Engineer: The target is bacterial Immunity protein 7, or possibly one domain of it: MKHSWRITKYWQRTPEGYLGSPTEEWTDFSDVGKRVSIEDYLVVEDAYLDAIRRFCIGIGVESLRIQSLERRDSRGYHEGQSLDLYGIERVVRDVLRNVIWCKLVSDSAEVHFGYDYYMYVVSSVDAEAALAEADPLLNIEPFLSPYLPEMDE

The starting nanobody, numbered sequentially along its chain, is: QVQLQESGGGLVQAGGSLRLSCTTSGFTFREFANSWFRQAPGEEREFVGEIKGANGKTRYADSVKGRFTISRDNAKNTFYLQMNSLKTEDTAVYYCARNKPPFATDSERLYSPWGQGTQVTVSS

Structure prediction before any mutation:
């Protein structure tokens, strides 16, 4: 796949080019009700979901499959499960809330989740136009996802 | 191919200090979380601690908290375990590993690759 972007809520940069937050800012769902209010969290969560929705619609994604599923509790999800856009949104929300972790994959598009609310979208088709319309709260820029398969060949 | 190698193990007296290093000849550590485990004879591998994210946040097992410190040098593709106030129960083979997913669990299947291990022996 030719195109990869990083999606975060962060605007400060480390010298190495990573986006980060001050050590006092929230970086995990366990911070909700402590370092961040539920109301402020939901604004950010909605922005991430909106970005995924715009990505999928903009490049014509009809479905994604769950890959590498990890969960704390049973949620009825299973490895290889095919999801429509509503299912994708539900899974993304559950990943952002630390209920599960997985990749979402197809032959033409992937969604990956890193640490600290780093999210990555990968596609065969250029999604720049679709992502440019995402909520300006999010910092979206070209970046190779570290969760692509390693070159073990 | 990603490979990990520990170094710095050895024999040390109780109350002493030792610093372990983990280096890679493959991709950099900064895109992943990286962890230390240890295994005493006849026991399962035990989580020691991790370092993760752009800010290098750390988390430790209760048994080592306050005595052990993990740090990272991204330019050298190396991360470290500084062990202070060592006890005889810290005697083990120490392993470094890369965390596969950001979702924290203690399951060994969520770590790949693993180093070959380095022996730490704490004498009374």
């Amino acid at each position: 796949m030719k195109h990869s972007w990083r999606i975060t809520k962060y605007w400060q940069r480390t010298p190495e080019g990573y986006l980060g937050s001050p050590t006092e800012e929230w970086t995990d769902f366990s911070d909700v009700g402590k370092r961040v209010s539920i109301e402020d969290y939901l604004v950010v969560e909605d922005a991430y979901l909106d970005a995924i929705r715009r990505f999928c619609i903009g490049i014509g994604v009809e479905s994604l499959r769950i890959q590498s599923l990890e969960r704390r509790d049973s949620r009825g999800y299973h490895e290889g499960q095919s999801l429509d856009l509503y299912g994708i949104e539900r899974v993304v929300r559950d990943v952002l809330r630390n209920v599960i972790w997985c990749k979402l994959v197809s032959d033409s598009a992937e969604v990956h989740f890193g640490y600290d609310y780093y999210m990555y979208v990968v596609s065969s088709v250029d999604a720049e136009a679709a992502l440019a319309e995402a909520d300006p709260l999010l910092n979206i820029e070209p970046f190779l996802s570290p969760y692509l398969p390693e070159m073990d060949e | 191919q990603v490979q990990l190698q520990e170094s710095g193990g050895g024999l040390v007296q109780a109350g002493g200090s030792l610093r372990l290093s983990c280096t890679t000849s493959g991709f950099t550590f900064r895109e992943f979380a990286n962890s230390w485990f240890r295994q005493a004879p006849g026991e399962e591998r035990e989580f020691v601690g991790e370092i993760k994210g752009a800010n290098g946040k750390t988390r430790y097992a209760d048994s080592v908290k306050g005595r052990f410190t993990i740090s990272r040098d991204n330019a050298k593709n190396t991360f470290y375990l500084q062990m202070n106030s060592l006890k005889t129960e810290d005697t083990a083979v120490y392993y470094c590993a890369r965390n596969k997913p950001p979702f924290a669990t203690d399951s060994e299947r969520l770590y790949s690759p693993w180093g070959q291990g380095t022996q730490v022996t704490v004498s009374s």

Where does it sit?

Analyst: On helices, strands and loops rich in acidic and aromatic side chains. All structures and outcomes here are computed, not measured.

Engineer: Is Lys57Arg, in the nanobody's CDR2, a gain-of-affinity substitution?

Analyst: No, predicted affinity is about unchanged. Arginine keeps the hydrogen bond to target Thr27 and adds a salt bridge to target Asp31, perhaps offset by the target's nearby positive Arg35. The parent sequence stays.

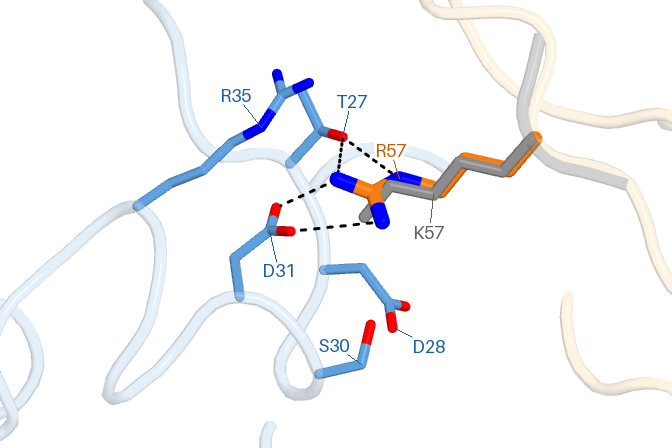
Lys57Arg near target Thr27, Asp31 and Arg35, with the old binder overlaid on the new pose (old side chain gray, new orange, target blue). These views use one predicted model apiece and draw its polar contacts as dashes; the text goes by what most predictions agree on, which may be fewer bonds.

Engineer: Would you expect Glu31Thr, in CDR1, to help engage the target?

Analyst: No, it should hinder engagement. Glutamate rests against target Pro146, but the variant cannot be placed reliably, so the cause is unclear.

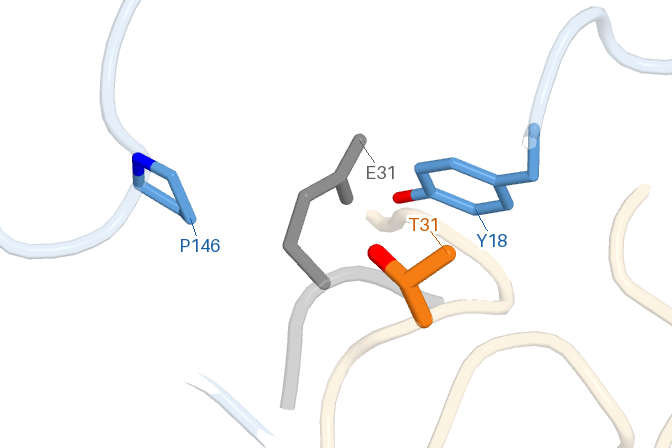
Glu31Thr overlaid on the earlier pose, near target Tyr18 and Pro146.

Engineer: Would Pro101Arg, in CDR3, hurt how the binder sticks?

Analyst: No, it's actually predicted to help. Arginine keeps proline's contact with target Trp101 and backbone hydrogen bond to target Tyr115, and also reaches target Glu70, whose charge probably suits it. This becomes the parent sequence.

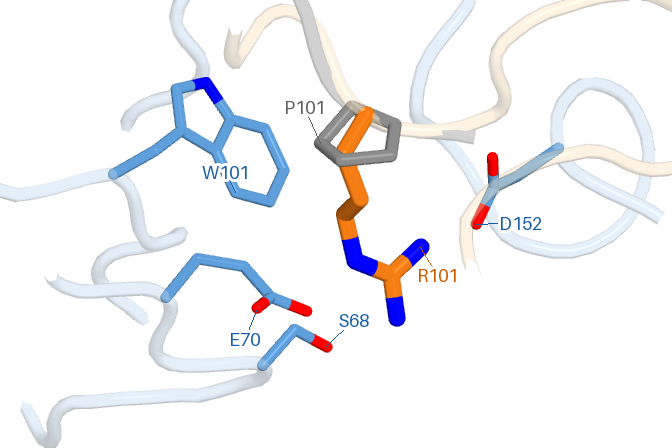
Pro101Arg near target Glu70 and Trp101.

Engineer: Does Lys52Phe/Gly53Tyr, in CDR2, gain affinity?

Analyst: No, predicted affinity falls sharply. Lysine lies against target Tyr115 and pairs with target Asp116. Lost charge or crowding by the rings could be responsible, but the variant has no dependable structure.

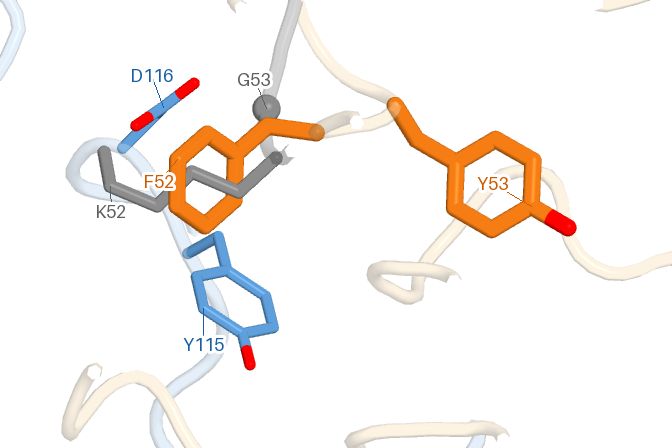
Lys52Phe/Gly53Tyr near target Tyr115 and Asp116.

Engineer: Should Asn55Thr, in CDR2, help engagement?

Analyst: No, predicted engagement seems unaffected. Threonine fits against target Ser21, Thr27 and Asp116, which asparagine only grazes, and hydrogen-bonds to that aspartate. Losses elsewhere, including binder Lys57's salt bridge, may cancel the gain.

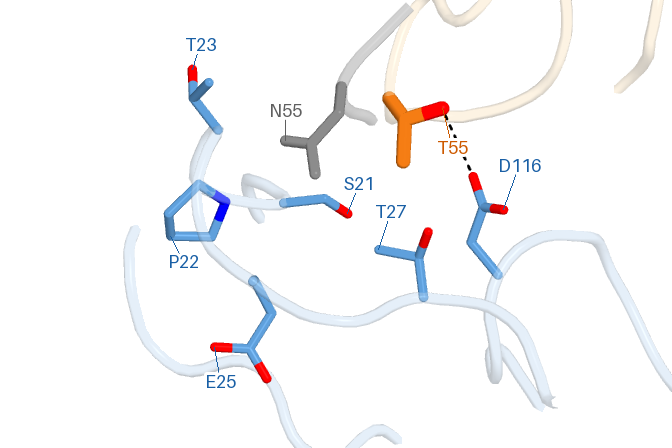
Asn55Thr near target Ser21, Thr27 and Asp116.

Engineer: Would Ala33Glu, in CDR1, hurt binding?

Analyst: Yes, it's predicted to hurt badly. Alanine sits against target Tyr115, where a longer, charged side chain may not fit, though the variant's placement is uncertain.

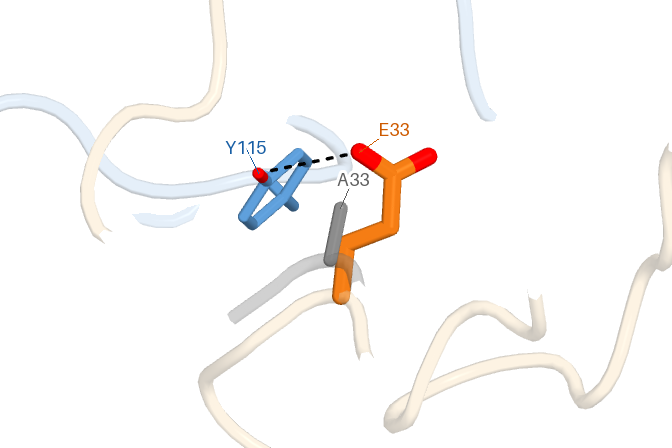
Ala33Glu near target Tyr115.

Engineer: Is Lys52Arg/Lys57Arg a gain-of-affinity pair?

Analyst: Yes, predicted affinity improves greatly, and both changes carry forward. Binder Arg52 stays against target Tyr115 and forms a salt bridge with target Asp28, where lysine pairs with Asp116. Binder Arg57 still holds target Thr27 and Asp31. Lys57Arg alone is neutral in the starting sequence, which suggests that arginine's reach at 52 matters, but that change is not isolated.

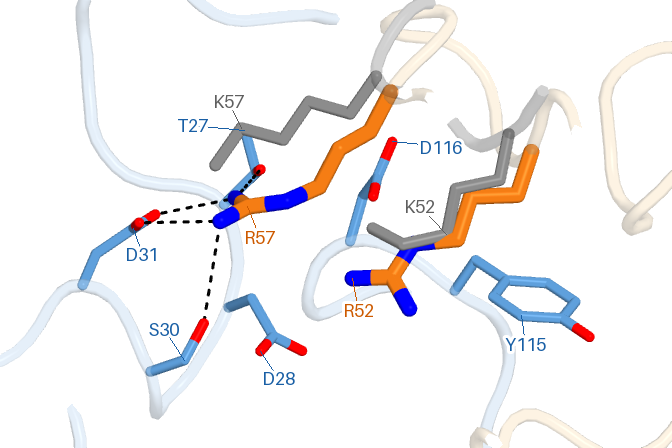
Lys52Arg/Lys57Arg near target Asp28, Asp31, Tyr115 and Asp116.

Engineer: Would you expect Arg30Thr/Asn99Ala/Ala104Ser, across CDR1 and CDR3, to help?

Analyst: No, modelled engagement is much the same. Threonine still meets target Tyr18, and serine keeps the backbone hydrogen bond to target Arg72. Position 99 loses its bond to target Tyr115, possibly balanced by binder Arg52 pairing with target Asp116.

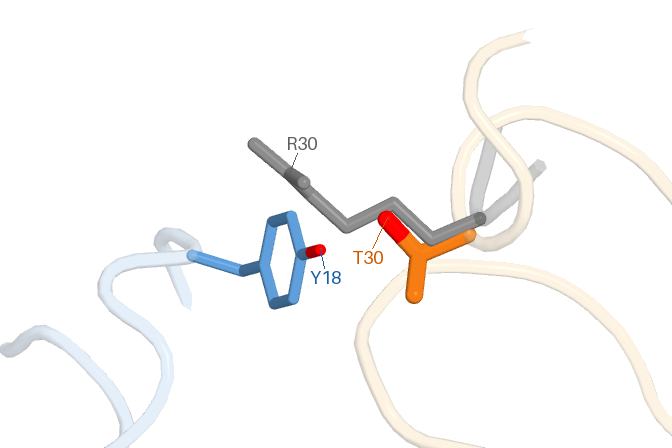
Arg30Thr near target Tyr18.

Engineer: Would Asn55Thr/Ser107Asp hurt how it sticks?

Analyst: Yes, it's predicted to hurt. In this parent sequence, asparagine hydrogen-bonds to target Ser21 and Asp116, and threonine preserves only part of that network. Position 107, in CDR3, makes no lasting contact either way, though added negative charge may be unwelcome near an acidic site. Either change could be responsible.

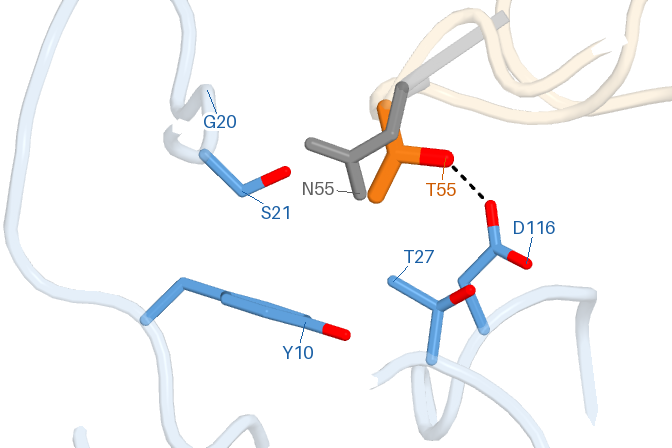
Asn55Thr near target Ser21, Thr27 and Asp116.

Engineer: Does Arg30Met/Phe103Asn/Ala104Trp raise affinity?

Analyst: No, it reduces predicted affinity. Binder Phe103, in CDR3, nestles among target Glu70, Arg71, Arg72, Ile100 and Trp101, a patch the small, polar asparagine hardly reaches. Positions 30 and 104 keep their contacts, so the missing ring is a plausible but unproven cause.

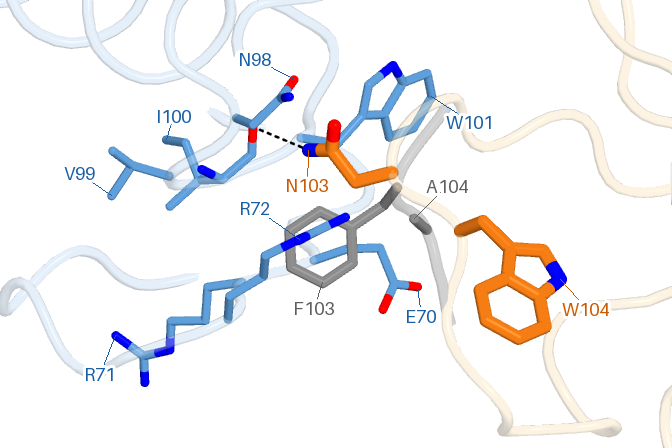
Phe103Asn/Ala104Trp near target Glu70, Arg72, Ile100 and Trp101.

Engineer: Should Arg52Gly/Leu110Val help it engage?

Analyst: No, it's expected to hinder engagement severely. Glycine has no side chain to pair with target Asp28 or cover target Tyr115, while the shorter valine in CDR3 only brushes target Glu70, which leucine leans on.

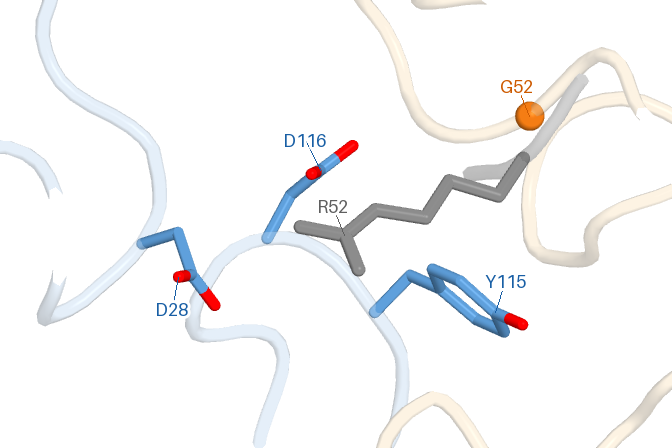
Arg52Gly near target Asp28, Tyr115 and Asp116.

Engineer: Would Gly53Met/Asn55Thr/Leu110Asp hurt binding?

Analyst: No, it's predicted to help, and it becomes the parent sequence. Threonine keeps a hydrogen bond to target Asp116, but methionine and aspartate make no stable contact, and leucine's contact with target Glu70 is gone. That hardly explains the gain, which may be indirect: binder Glu31 acquires a salt bridge to target Arg6 and a hydrogen bond to target Tyr120.

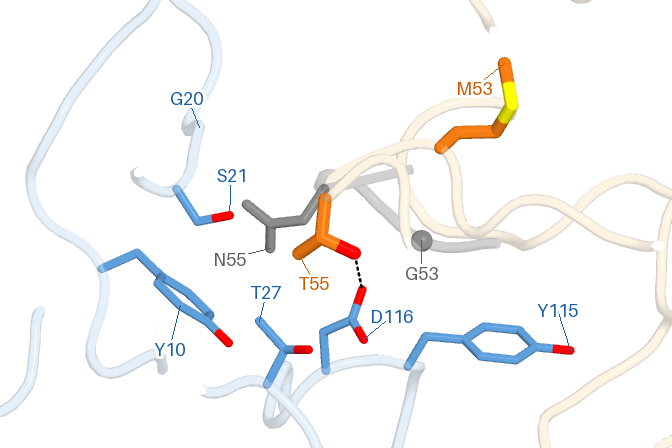
Gly53Met/Asn55Thr near target Thr27, Tyr115 and Asp116.

Engineer: Is Glu31Phe/Thr55Arg a gain in affinity?

Analyst: No, predicted affinity drops. Phenylalanine still touches target Phe143 and Pro146 but cannot make glutamate's polar links to target Arg6 and Tyr120. Arginine spreads further than threonine, trading the hydrogen bond to target Asp116 for one to target Leu19's backbone. Broader contact apparently does not repay these losses.

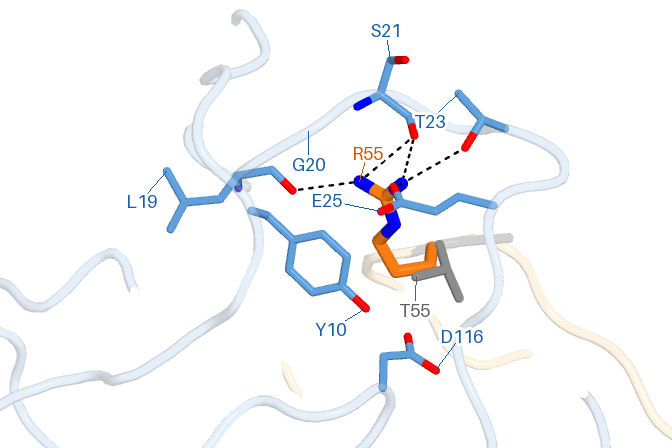
Thr55Arg near target Tyr10, Leu19 and Asp116.

Engineer: Would you expect Phe32Met/Arg52Gly/Thr55Ile to help?

Analyst: No, predicted engagement is far poorer. Methionine, in CDR1, loses the ring's packing against target Pro146 and Tyr147. Glycine gives up salt bridges to target Asp28 and Asp116, and isoleucine lacks the hydroxyl to bond with the latter. Arg52Gly again accompanies a large loss, though not on its own.

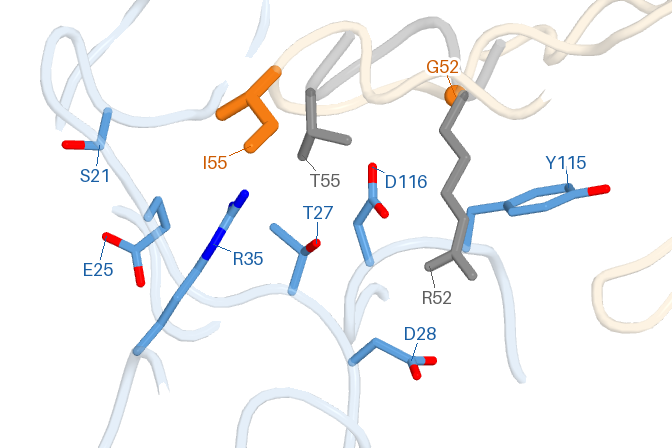
Arg52Gly/Thr55Ile near target Thr27, Asp28, Tyr115 and Asp116.

Engineer: Would Phe27Trp/Arg30Trp/Arg57His hurt how it sticks?

Analyst: Yes, it's predicted to hurt a great deal. Histidine, shorter and mostly neutral, loses arginine's salt bridge to target Asp31 and hydrogen bonds to target Thr27 and Ser30. In CDR1, position 27 leaves target Phe143, while position 30 keeps target Tyr18 and adds Leu19. Their separate effects are unknown.

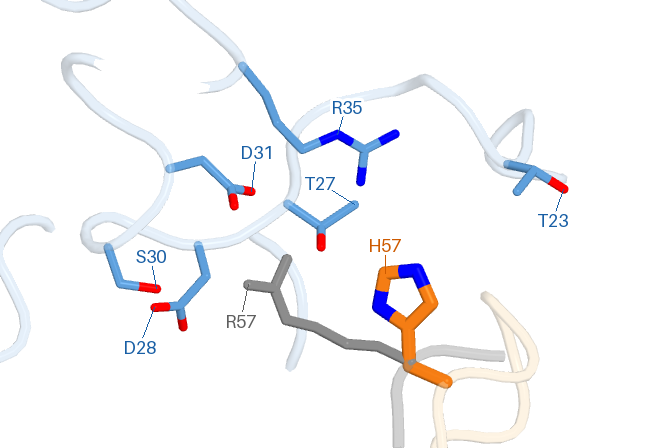
Arg57His near target Thr27, Ser30 and Asp31.

Engineer: Does Phe32Glu/Arg98Tyr improve affinity?

Analyst: No, computed affinity falls steeply. Glutamate stays against target Pro146 and Tyr147 and even adds hydrogen bonds, but burying a charge there may be costly. Tyrosine, in CDR3, forfeits arginine's salt bridge to target Asp152.

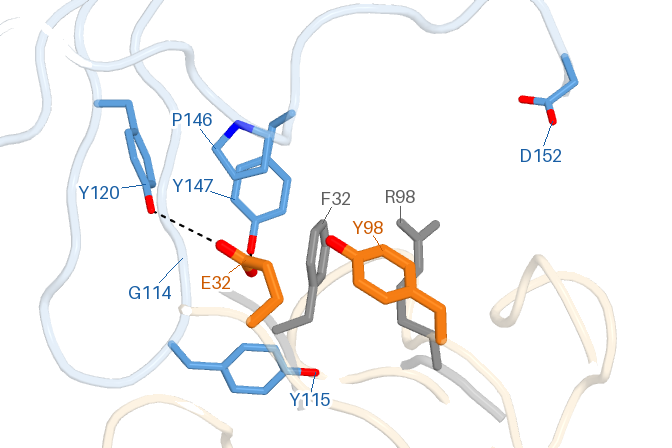
Phe32Glu/Arg98Tyr near target Tyr120, Pro146, Tyr147 and Asp152.

Engineer: Which design comes out best?

Analyst: Lys52Arg/Gly53Met/Asn55Thr/Lys57Arg/Pro101Arg/Leu110Asp has a confidently modelled interface and is predicted to bind far better than the start: QVQLQESGGGLVQAGGSLRLSCTTSGFTFREFANSWFRQAPGEEREFVGEIRMATGRTRYADSVKGRFTISRDNAKNTFYLQMNSLKTEDTAVYYCARNKRPFATDSERDYSPWGQGTQVTVSS

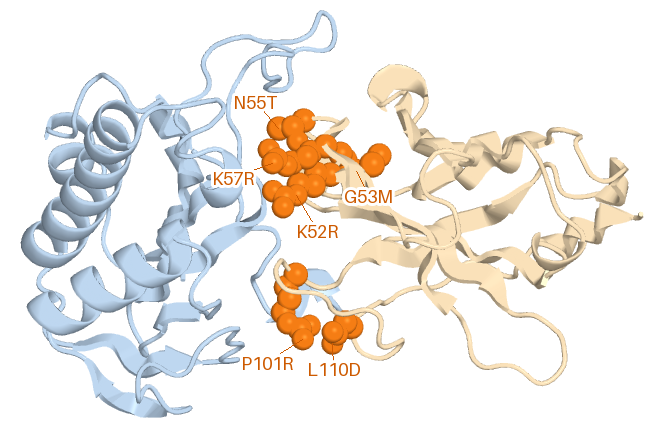
The final complex, with the target pale blue, the binder pale orange and the changed side chains as orange spheres.

Engineer: So what does this target want from a binder?

Analyst: The predictions favor long, positive side chains facing its acids: binder Arg52 at target Asp28 and Asp116, binder Arg57 at target Asp31, binder Arg98 at target Asp152, and binder Arg101 at target Glu70. They also favor aromatic rings at binder positions 32 and 103, a small residue at 33, and glutamate at 31, opposite target Arg6. Position 55 accepts asparagine or threonine, depending on context.

They argue against stripping those charges, making those rings polar, or putting glutamate at 33 beside target Tyr115. Much of this rests on combined changes, so individual contributions remain inferences.